Mutating a nanobody against a DUF968 domain-containing protein

The target was a DUF968 domain-containing protein, with the sequence: MKAKAVSKHMQRVAALPCCLCGAMPVELHHIREGQGASQRAGDMLVIPLCPACHRGPKGVHGDKTMLRIRKASEMDLLNETLTKVFA

The starting nanobody, numbered sequentially along its chain, was: QVQLVESGGGLVQAGGSLRLSCAASGRTDNILEMGWFRQAPGKEREFVAAIDLVEDRTYYADSVKGRFTISRDNAKNTVYLQMNSLKPEDTAVYYCAASDEMYTGDFRPSDFDYWGQGTQVTVSS

This is the structural model for those sequences.
């Protein structure tokens, strides 16, 4: 399973609002930007997304319209998330 | 790269109990959710129960609430499904599933990345 520090990080991210729309509750999405097919970023590289922004038709698992509206990459959202976790 | 192996299925009389186990091996570090689905003959695979590996929140299909309990053992990468008060309509192949994502409800088979081979549960009247 996960190291203690990784588990605490996941819990801190899960307590944040959706990084695209601000809604609660959130799901956790492992960053896929810059990864090969079938690969995931390391354990710590997660962002909080409500179900609609995560796996809805316009979400990151869908056609990614919500990312385009924000003019943000997954890496931009990761940077925002880490700033909030370590603020 | 993740393997899931179910065990604990079998034949039981209505009103009885079974405990299913699912052991995960391989690259398990990124798994954030594990759960159980079931498929009866001629039906689609349906959600039974899930547990997130972040806060240990548990989720149940309405048809099993109060009768089934999902739990896990962190040290063994193992998830359990305790099935009590079994009914003939619980008869199905039970599949363990896992995901690299954490979800909070509306669990669909497409949300899960890894699947076990399934274990048969048969409940006789």
């Amino acid at each position: 399973m996960k190291a203690k520090a990784v588990s605490k990080h996941m819990q801190r991210v899960a307590a944040l609002p959706c990084c695209l729309c601000g809604a609660m509750p959130v799901e956790l999405h492992h960053i896929r930007e810059g990864q090969g097919a079938s690969q995931r970023a390391g354990d710590m590289l997660v962002i909080p997304l409500c179900p609609a922004c995560h796996r809805g038709p316009k979400g990151v698992h869908g056609d990614k319209t919500m990312l385009r509206i924000r003019k943000a990459s997954e890496m931009d959202l990761l940077n925002e998330t880490l700033t909030k976790v370590f603020a | 790269q993740v393997q899931l192996v179910e065990s604990g299925g079998g034949l039981v009389q209505a009103g009885g109990s079974l405990r299913l186990s699912c052991a995960a091996s391989g690259r398990t570090d990124n798994i954030l959710e594990m759960g159980w689905f079931r498929q009866a003959p001629g039906k689609e695979r349906e959600f039974v129960a899930a547990i997130d590996l972040v806060e240990d929140r548990t989720y149940y299909a309405d048809s099993v609430k109060g009768r089934f309990t999902i739990s896990r053992d962190n040290a063994k990468n193992t998830v359990y499904l305790q099935m009590n008060s079994l009914k003939p309509e619980d008869t199905a192949v039970y599949y363990c599933a896992a995901s690299d994502e954490m979800y909070t409800g509306d669990f669909r088979p497409s949300d899960f990345d890894y699947w076990g081979q399934g274990t048969q549960v048969t409940v006789s009247s």

All structures and changes in binding described here were computed predictions, not laboratory measurements.

In the first trial, Asp113Leu in the binder's CDR3 was predicted to weaken binding greatly. Asp113 had only grazed target Arg40, yet with leucine in its place the nanobody could not be positioned reliably on the target. So slight a contact did not explain so large a loss. The starting design remained the parent sequence, the one on which the next mutation was made.

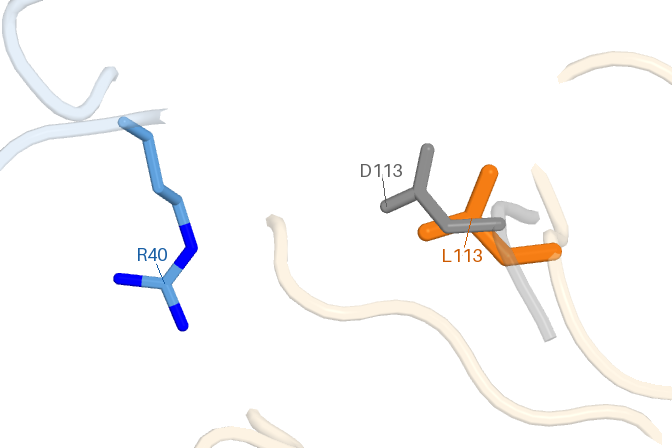
Asp113Leu near target Arg40, with the old side chain in gray, the new one in orange and target residues in blue. Each close-up shows one of several predicted models, with close polar atoms joined by dashes; a bond that most other predictions lack is treated as absent in the text.

According to the structural model, Glu55Phe in CDR2 increased binding to the target. The glutamate had made only glancing contact with target Gln11, whereas the phenylalanine lay against both Gln11 and Ala14 on a target helix. Binder Val54 lost its packing with target Leu28, but covering the helix surface with an aromatic ring probably outweighed that cost. This variant became the parent sequence.

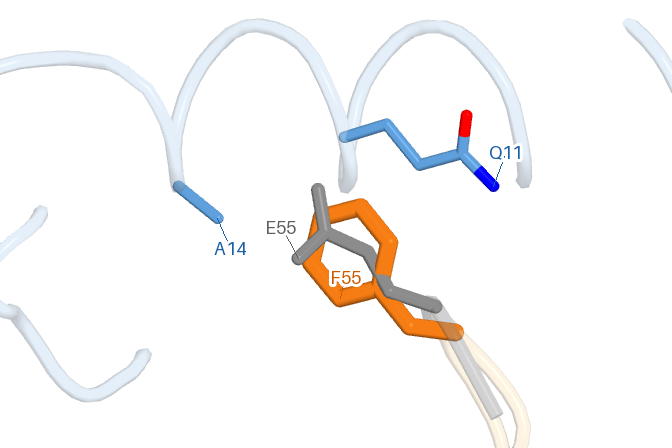
Glu55Phe beside target Gln11 and Ala14.

At the same position, the Phe55Pro variant was predicted to bind far less well than the parent sequence. Proline gave up the packing against the target helix and only brushed Ala14. Its binder neighbor Val54 picked up contacts with target Lys2 and Ser7 but lost its backbone hydrogen bond to Gln11. Proline offers less surface and restricts the backbone, and either property may have hurt. Phe55 was kept.

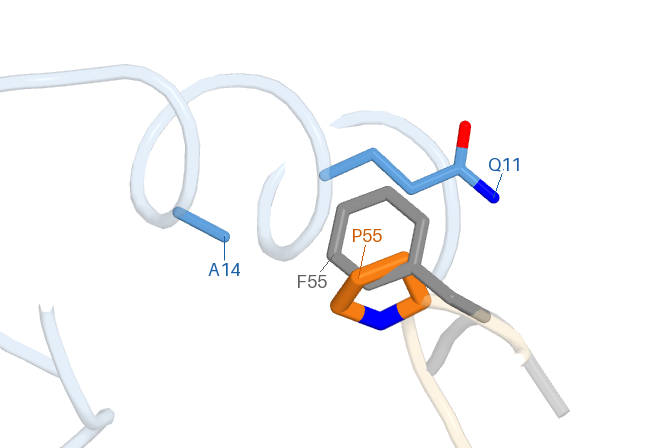
Phe55Pro beside target Gln11 and Ala14.

As a result of Asp106Glu in CDR3, predicted affinity was neither appreciably gained nor lost. Both residues hydrogen-bonded to target Arg55 through their backbone, which probably explained why a longer side chain mattered little. Elsewhere, binder Asp100 stopped packing against target Arg40 with no evident penalty. The parent sequence retained Asp106.

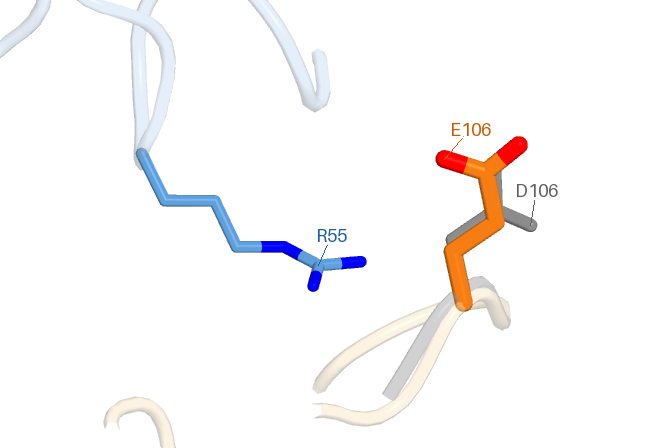
Asp106Glu shown with target Arg55.

With Tyr103Ala in CDR3, modelled binding suffered severely. The tyrosine had rested against target Glu27, His54 and Arg55, spanning a strand and a helix, and without it no dependable binding arrangement emerged. Alanine's methyl group cannot cover the same surface, so the ring was likely one of the loop's anchors. The mutation was discarded.

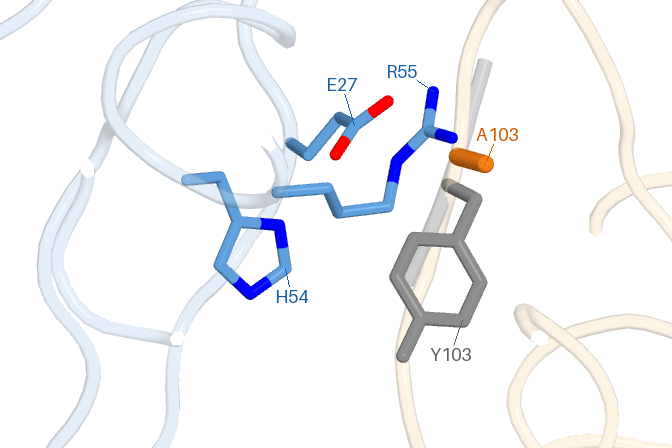
Tyr103Ala among target Glu27, His54 and Arg55.

The predicted effect of Leu32Tyr, in CDR1, was strongly detrimental. Leu32 had nestled against target Met10, Leu28 and His30, a largely nonpolar patch, while the tyrosine variant could not be placed with any certainty. The patch seemed to suit leucine's size and hydrocarbon character, and a larger, rigid ring with a polar tip may not have fitted. Leu32 stayed.

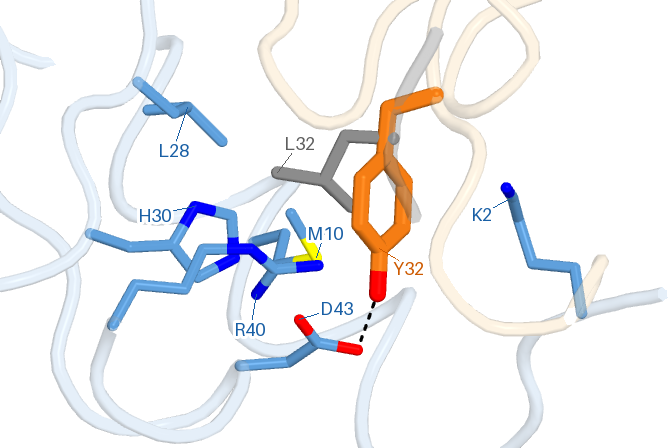
Leu32Tyr with target Lys2, Met10, Leu28, His30, Arg40 and Asp43.

In the computational screen, Thr104His in CDR3 was predicted to leave binding about the same. Threonine had packed against target Glu27 and hydrogen-bonded to it through both side chain and backbone. Histidine kept the packing and the backbone bond, lost the side-chain bond and reached target Pro25. The gain and the loss may have roughly cancelled, and the parent sequence was unchanged.

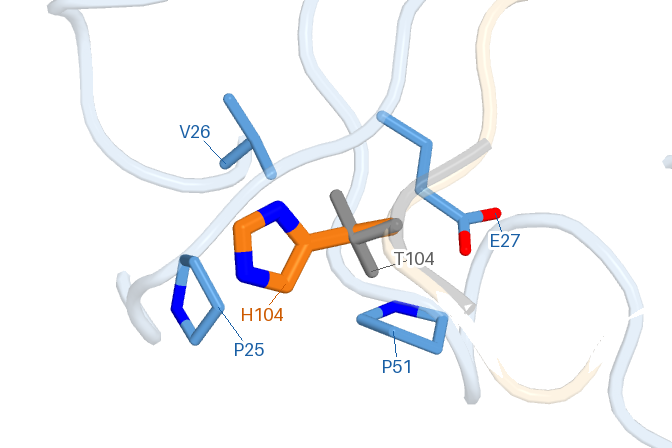
Thr104His near target Pro25, Val26, Glu27 and Pro51.

The model indicated that Met102Asn in CDR3 sharply decreased binding. Methionine had lain along target Glu27 and Leu28, with a backbone-to-backbone hydrogen bond to Leu28 like those that pair strands. Asparagine still bonded to the Leu28 backbone, but the packing and the main-chain pairing disappeared. Binder Val54 also lost its hold on target Gln11, and the backbone of binder Asp100 switched from target His30 to Arg40. The long nonpolar side chain apparently helped seat more than its own loop, and it was retained.

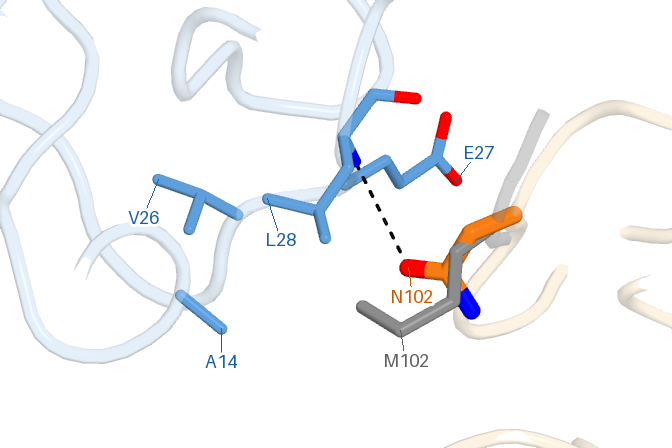
Met102Asn with target Ala14, Val26, Glu27 and Leu28.

The variant carrying Asp111Val in CDR3 was expected to bind much more weakly than the parent sequence. Aspartate had packed against target Arg55 and formed a salt bridge with it, whereas valine scarcely reached it. A regained contact between binder Val54 and target Leu28 did not compensate. The missing salt bridge was not necessarily the cause, since a branched, nonpolar side chain may itself have suited this polar spot poorly. Asp111 was kept.

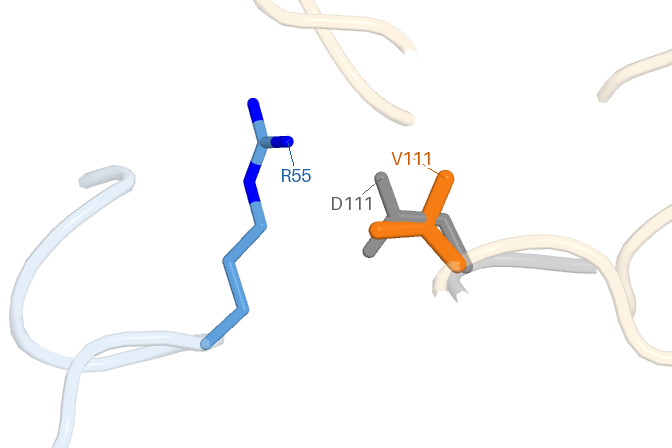
Asp111Val beside target Arg55.

As a result of Thr104Ile, predicted affinity toward the target rose. Isoleucine gave up threonine's side-chain hydrogen bond to target Glu27 but preserved the backbone bond, and its packing extended from Glu27 to Pro25, Val26 and Pro51. It branches like threonine while offering more hydrocarbon, which probably let it fill this nonpolar patch more fully than threonine or histidine had. The mutation joined Glu55Phe in the parent sequence.

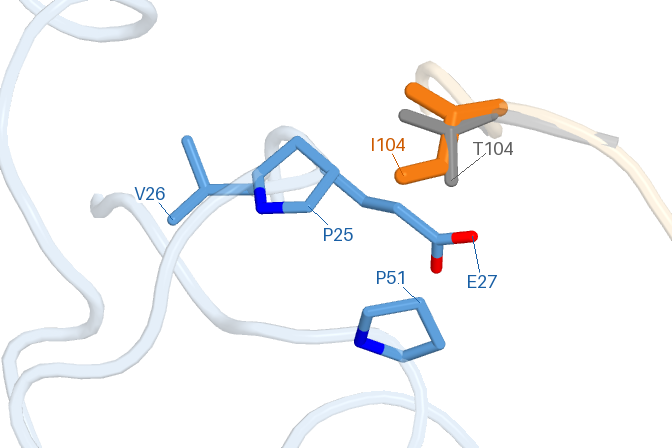
Thr104Ile near target Pro25, Val26, Glu27 and Pro51.

With Glu101Asp in CDR3, computed binding improved. Glutamate had already hydrogen-bonded to target His29 and His54 and formed a salt bridge with Arg32. Aspartate kept these, replaced packing against His61 with a hydrogen bond, bonded to the His30 backbone and touched Leu28. The shorter side chain seemed to position the same charge better among the target's histidines.

In the binder's CDR1, Asn30 gained a backbone hydrogen bond to target His30 and Leu32 made contact with target Met10, while Ile31 lost its backbone bond to target Lys2. The mutation was carried forward.

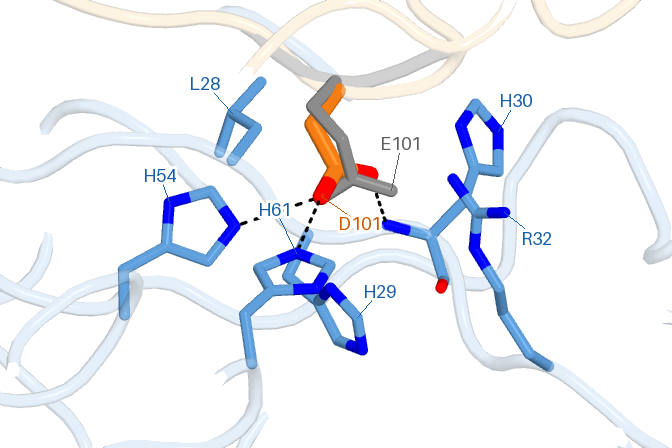
Glu101Asp among target Leu28, His29, His30, Arg32, His54 and His61.

The effect of Leu32Lys on predicted binding was highly unfavorable. Lysine still touched target Met10 and His30 and even formed a salt bridge with Asp43, but it lost Leu28 and brought its positive charge close to Arg40. Binder Asn30 shifted from target His30 to Arg40, and binder Asp29 lost its backbone bond to target Lys2, although binder Asp101 gained a bond to target His30. The new polar contacts apparently could not replace a well-fitted nonpolar side chain, so Leu32 remained.

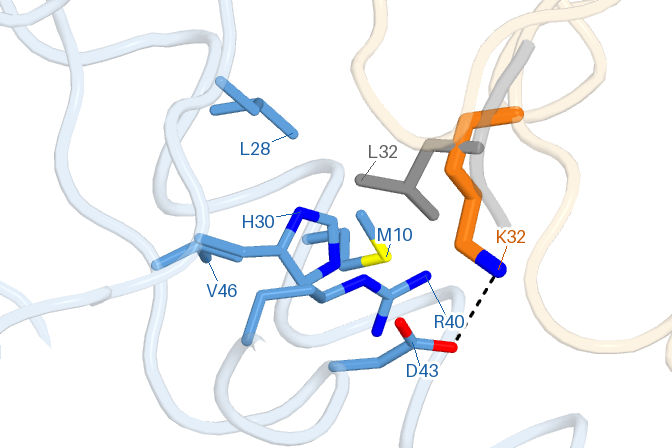
Leu32Lys with target Met10, Leu28, His30, Arg40, Asp43 and Val46.

In the next trial, Asp100Tyr in CDR3 was predicted to leave binding essentially unchanged. The backbone hydrogen bond to target His30 survived, and a salt bridge with target Arg32 gave way to packing against His30 and Arg32. Binder Asp29 lost its backbone bond to target Lys2. Position 100 evidently had room for a ring but drew no net benefit from it, and the mutation was not adopted.

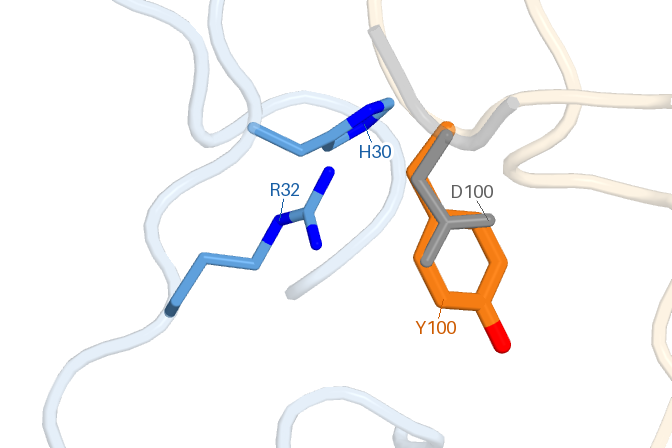
Asp100Tyr beside target His30 and Arg32.

According to the model, Asp100Asn left binding largely unaffected. Asparagine, a neutral residue of nearly the same shape, lost the salt bridge with target Arg32 and kept the backbone bond to His30. Binder Ile31 regained its backbone bond to target Lys2. Together with the tyrosine result, this suggested that the backbone mattered more here than the charge. The parent sequence kept Asp100.

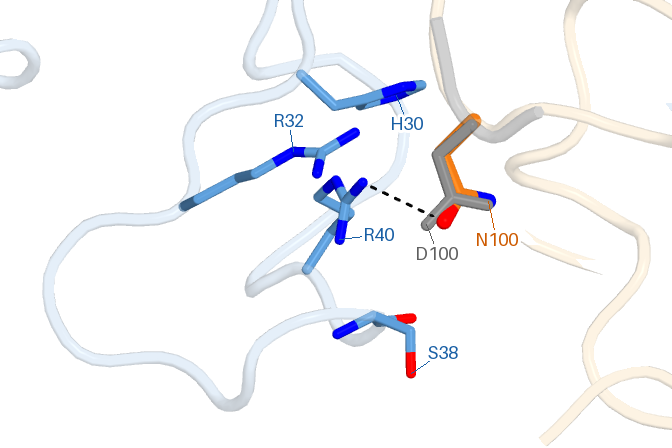
Asp100Asn with target His30, Arg32, Ser38 and Arg40.

The Asp111Gln variant was predicted to bind about as well as the parent sequence. Glutamine lost the packing and salt bridge with target Arg55, but binder Asp106 exchanged its backbone bond to that arginine for a salt bridge. Binder Ile104 lost contact with target Val26. Glutamine may have been tolerated where valine was not because it was polar or because Asp106 took over the charge pairing, though the two trials also had different parent sequences. Asp111 stayed.

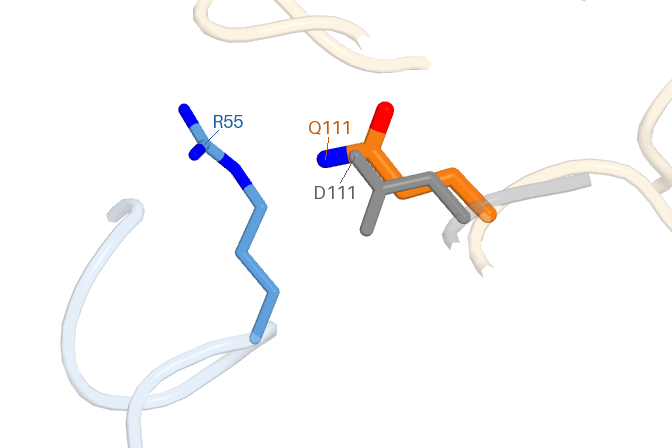
Asp111Gln beside target Arg55.

As a result of Asp101Leu, much of the predicted affinity was lost. Aspartate had tied together target His29, His54, His61, the His30 backbone and Arg32, and a leucine side chain can form none of those hydrogen bonds or the salt bridge. The variant yielded no trustworthy model of the complex, consistent with this polar network being central to the interface. Asp101 was retained.

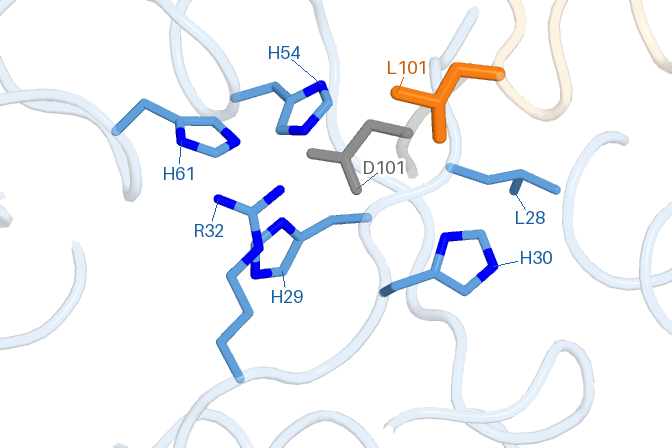
Asp101Leu among target Leu28, His29, His30, Arg32, His54 and His61.

With Arg108Ile in CDR3, modelled binding was hardly affected. The arginine had sat near target Arg55, placing two positive charges close together, while isoleucine made no lasting contact with the target. Removing the apparent repulsion brought no clear benefit, perhaps because flexible charged side chains can be screened by water. The parent sequence stood.

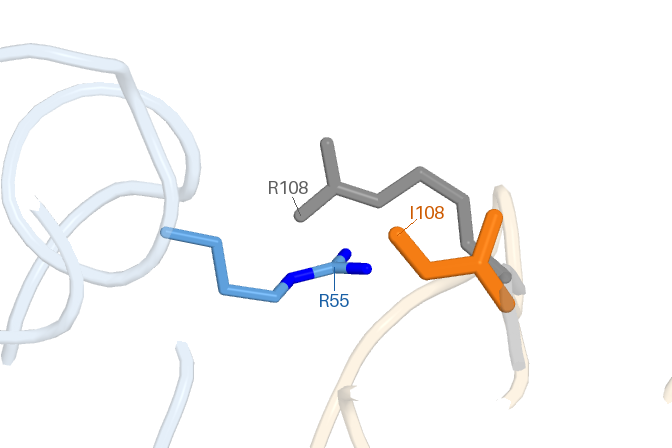
Arg108Ile shown with target Arg55.

The predicted effect of Arg27Glu, in the binder's CDR1, was roughly neutral. Arginine had leaned against target Arg40, and glutamate, despite its complementary charge, found no stable partner on the target. Binder Ile31 recovered its backbone bond to target Lys2. The original contact seemed dispensable, and the mutation was not carried forward.

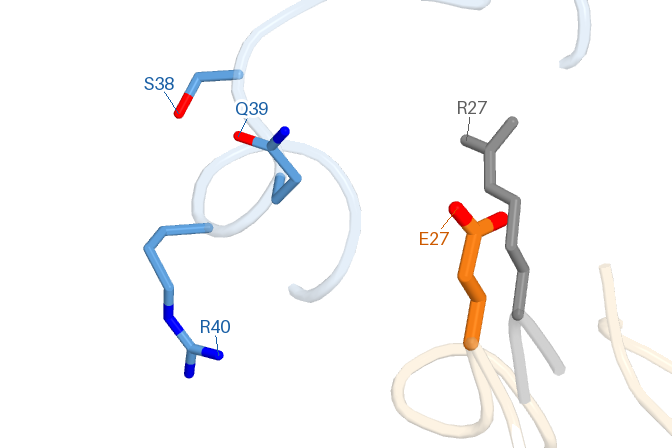
Arg27Glu near target Ser38, Gln39 and Arg40.

The best design overall was Glu55Phe/Glu101Asp/Thr104Ile. It was predicted to bind far better than the starting nanobody, and its interface was modelled with confidence.

Its sequence was: QVQLVESGGGLVQAGGSLRLSCAASGRTDNILEMGWFRQAPGKEREFVAAIDLVFDRTYYADSVKGRFTISRDNAKNTVYLQMNSLKPEDTAVYYCAASDDMYIGDFRPSDFDYWGQGTQVTVSS

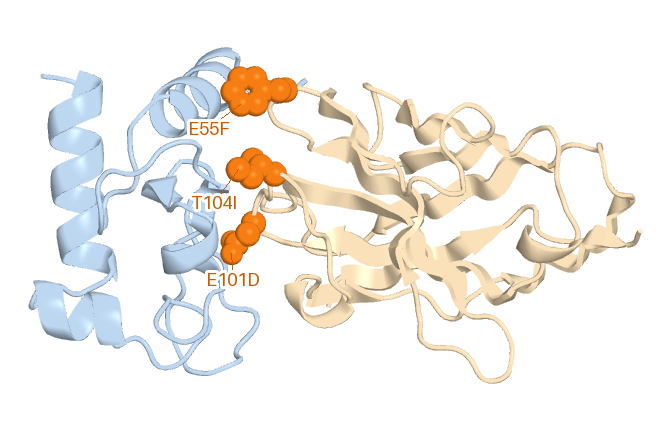
The whole final complex, with the target in pale blue, the binder in pale orange and the Glu55Phe/Glu101Asp/Thr104Ile side chains as orange spheres.

Taken together, the predictions favored a binder whose CDR3 ran along the target strand from Glu27 to His30, with binder positions 101 to 104 carrying the core of the interface. Position 101 called for an acidic side chain, preferably the shorter aspartate, to engage target His29, His54, His61 and Arg32. Position 102 suited a long nonpolar methionine, with its backbone paired to target Leu28, and position 103 a tyrosine ring spanning target Glu27, His54 and Arg55. At 104, a branched hydrophobic isoleucine did best against target Pro25, Val26 and Pro51. The other loops added leucine at 32, against target Met10, Leu28 and His30, and an aromatic ring at 55, over target Gln11 and Ala14.

The predictions argued against a bulky ring or a positive charge at binder position 32, proline at 55, a nonpolar residue at 101, a short polar one at 102 and truncation at 103. They also disfavored replacing the aspartates at 111 and 113 with hydrophobic residues, although polar glutamine was tolerated at 111. Asp113 formed a salt bridge with target Arg32 in the final complex, a possible clue to its sensitivity. Binder positions 27, 100, 106 and 108 accepted the substitutions tried without improving. The predicted gains came from covering nonpolar target surface and refining the fit of an existing polar anchor, while removing or reversing nearby positive charges on the binder made little difference.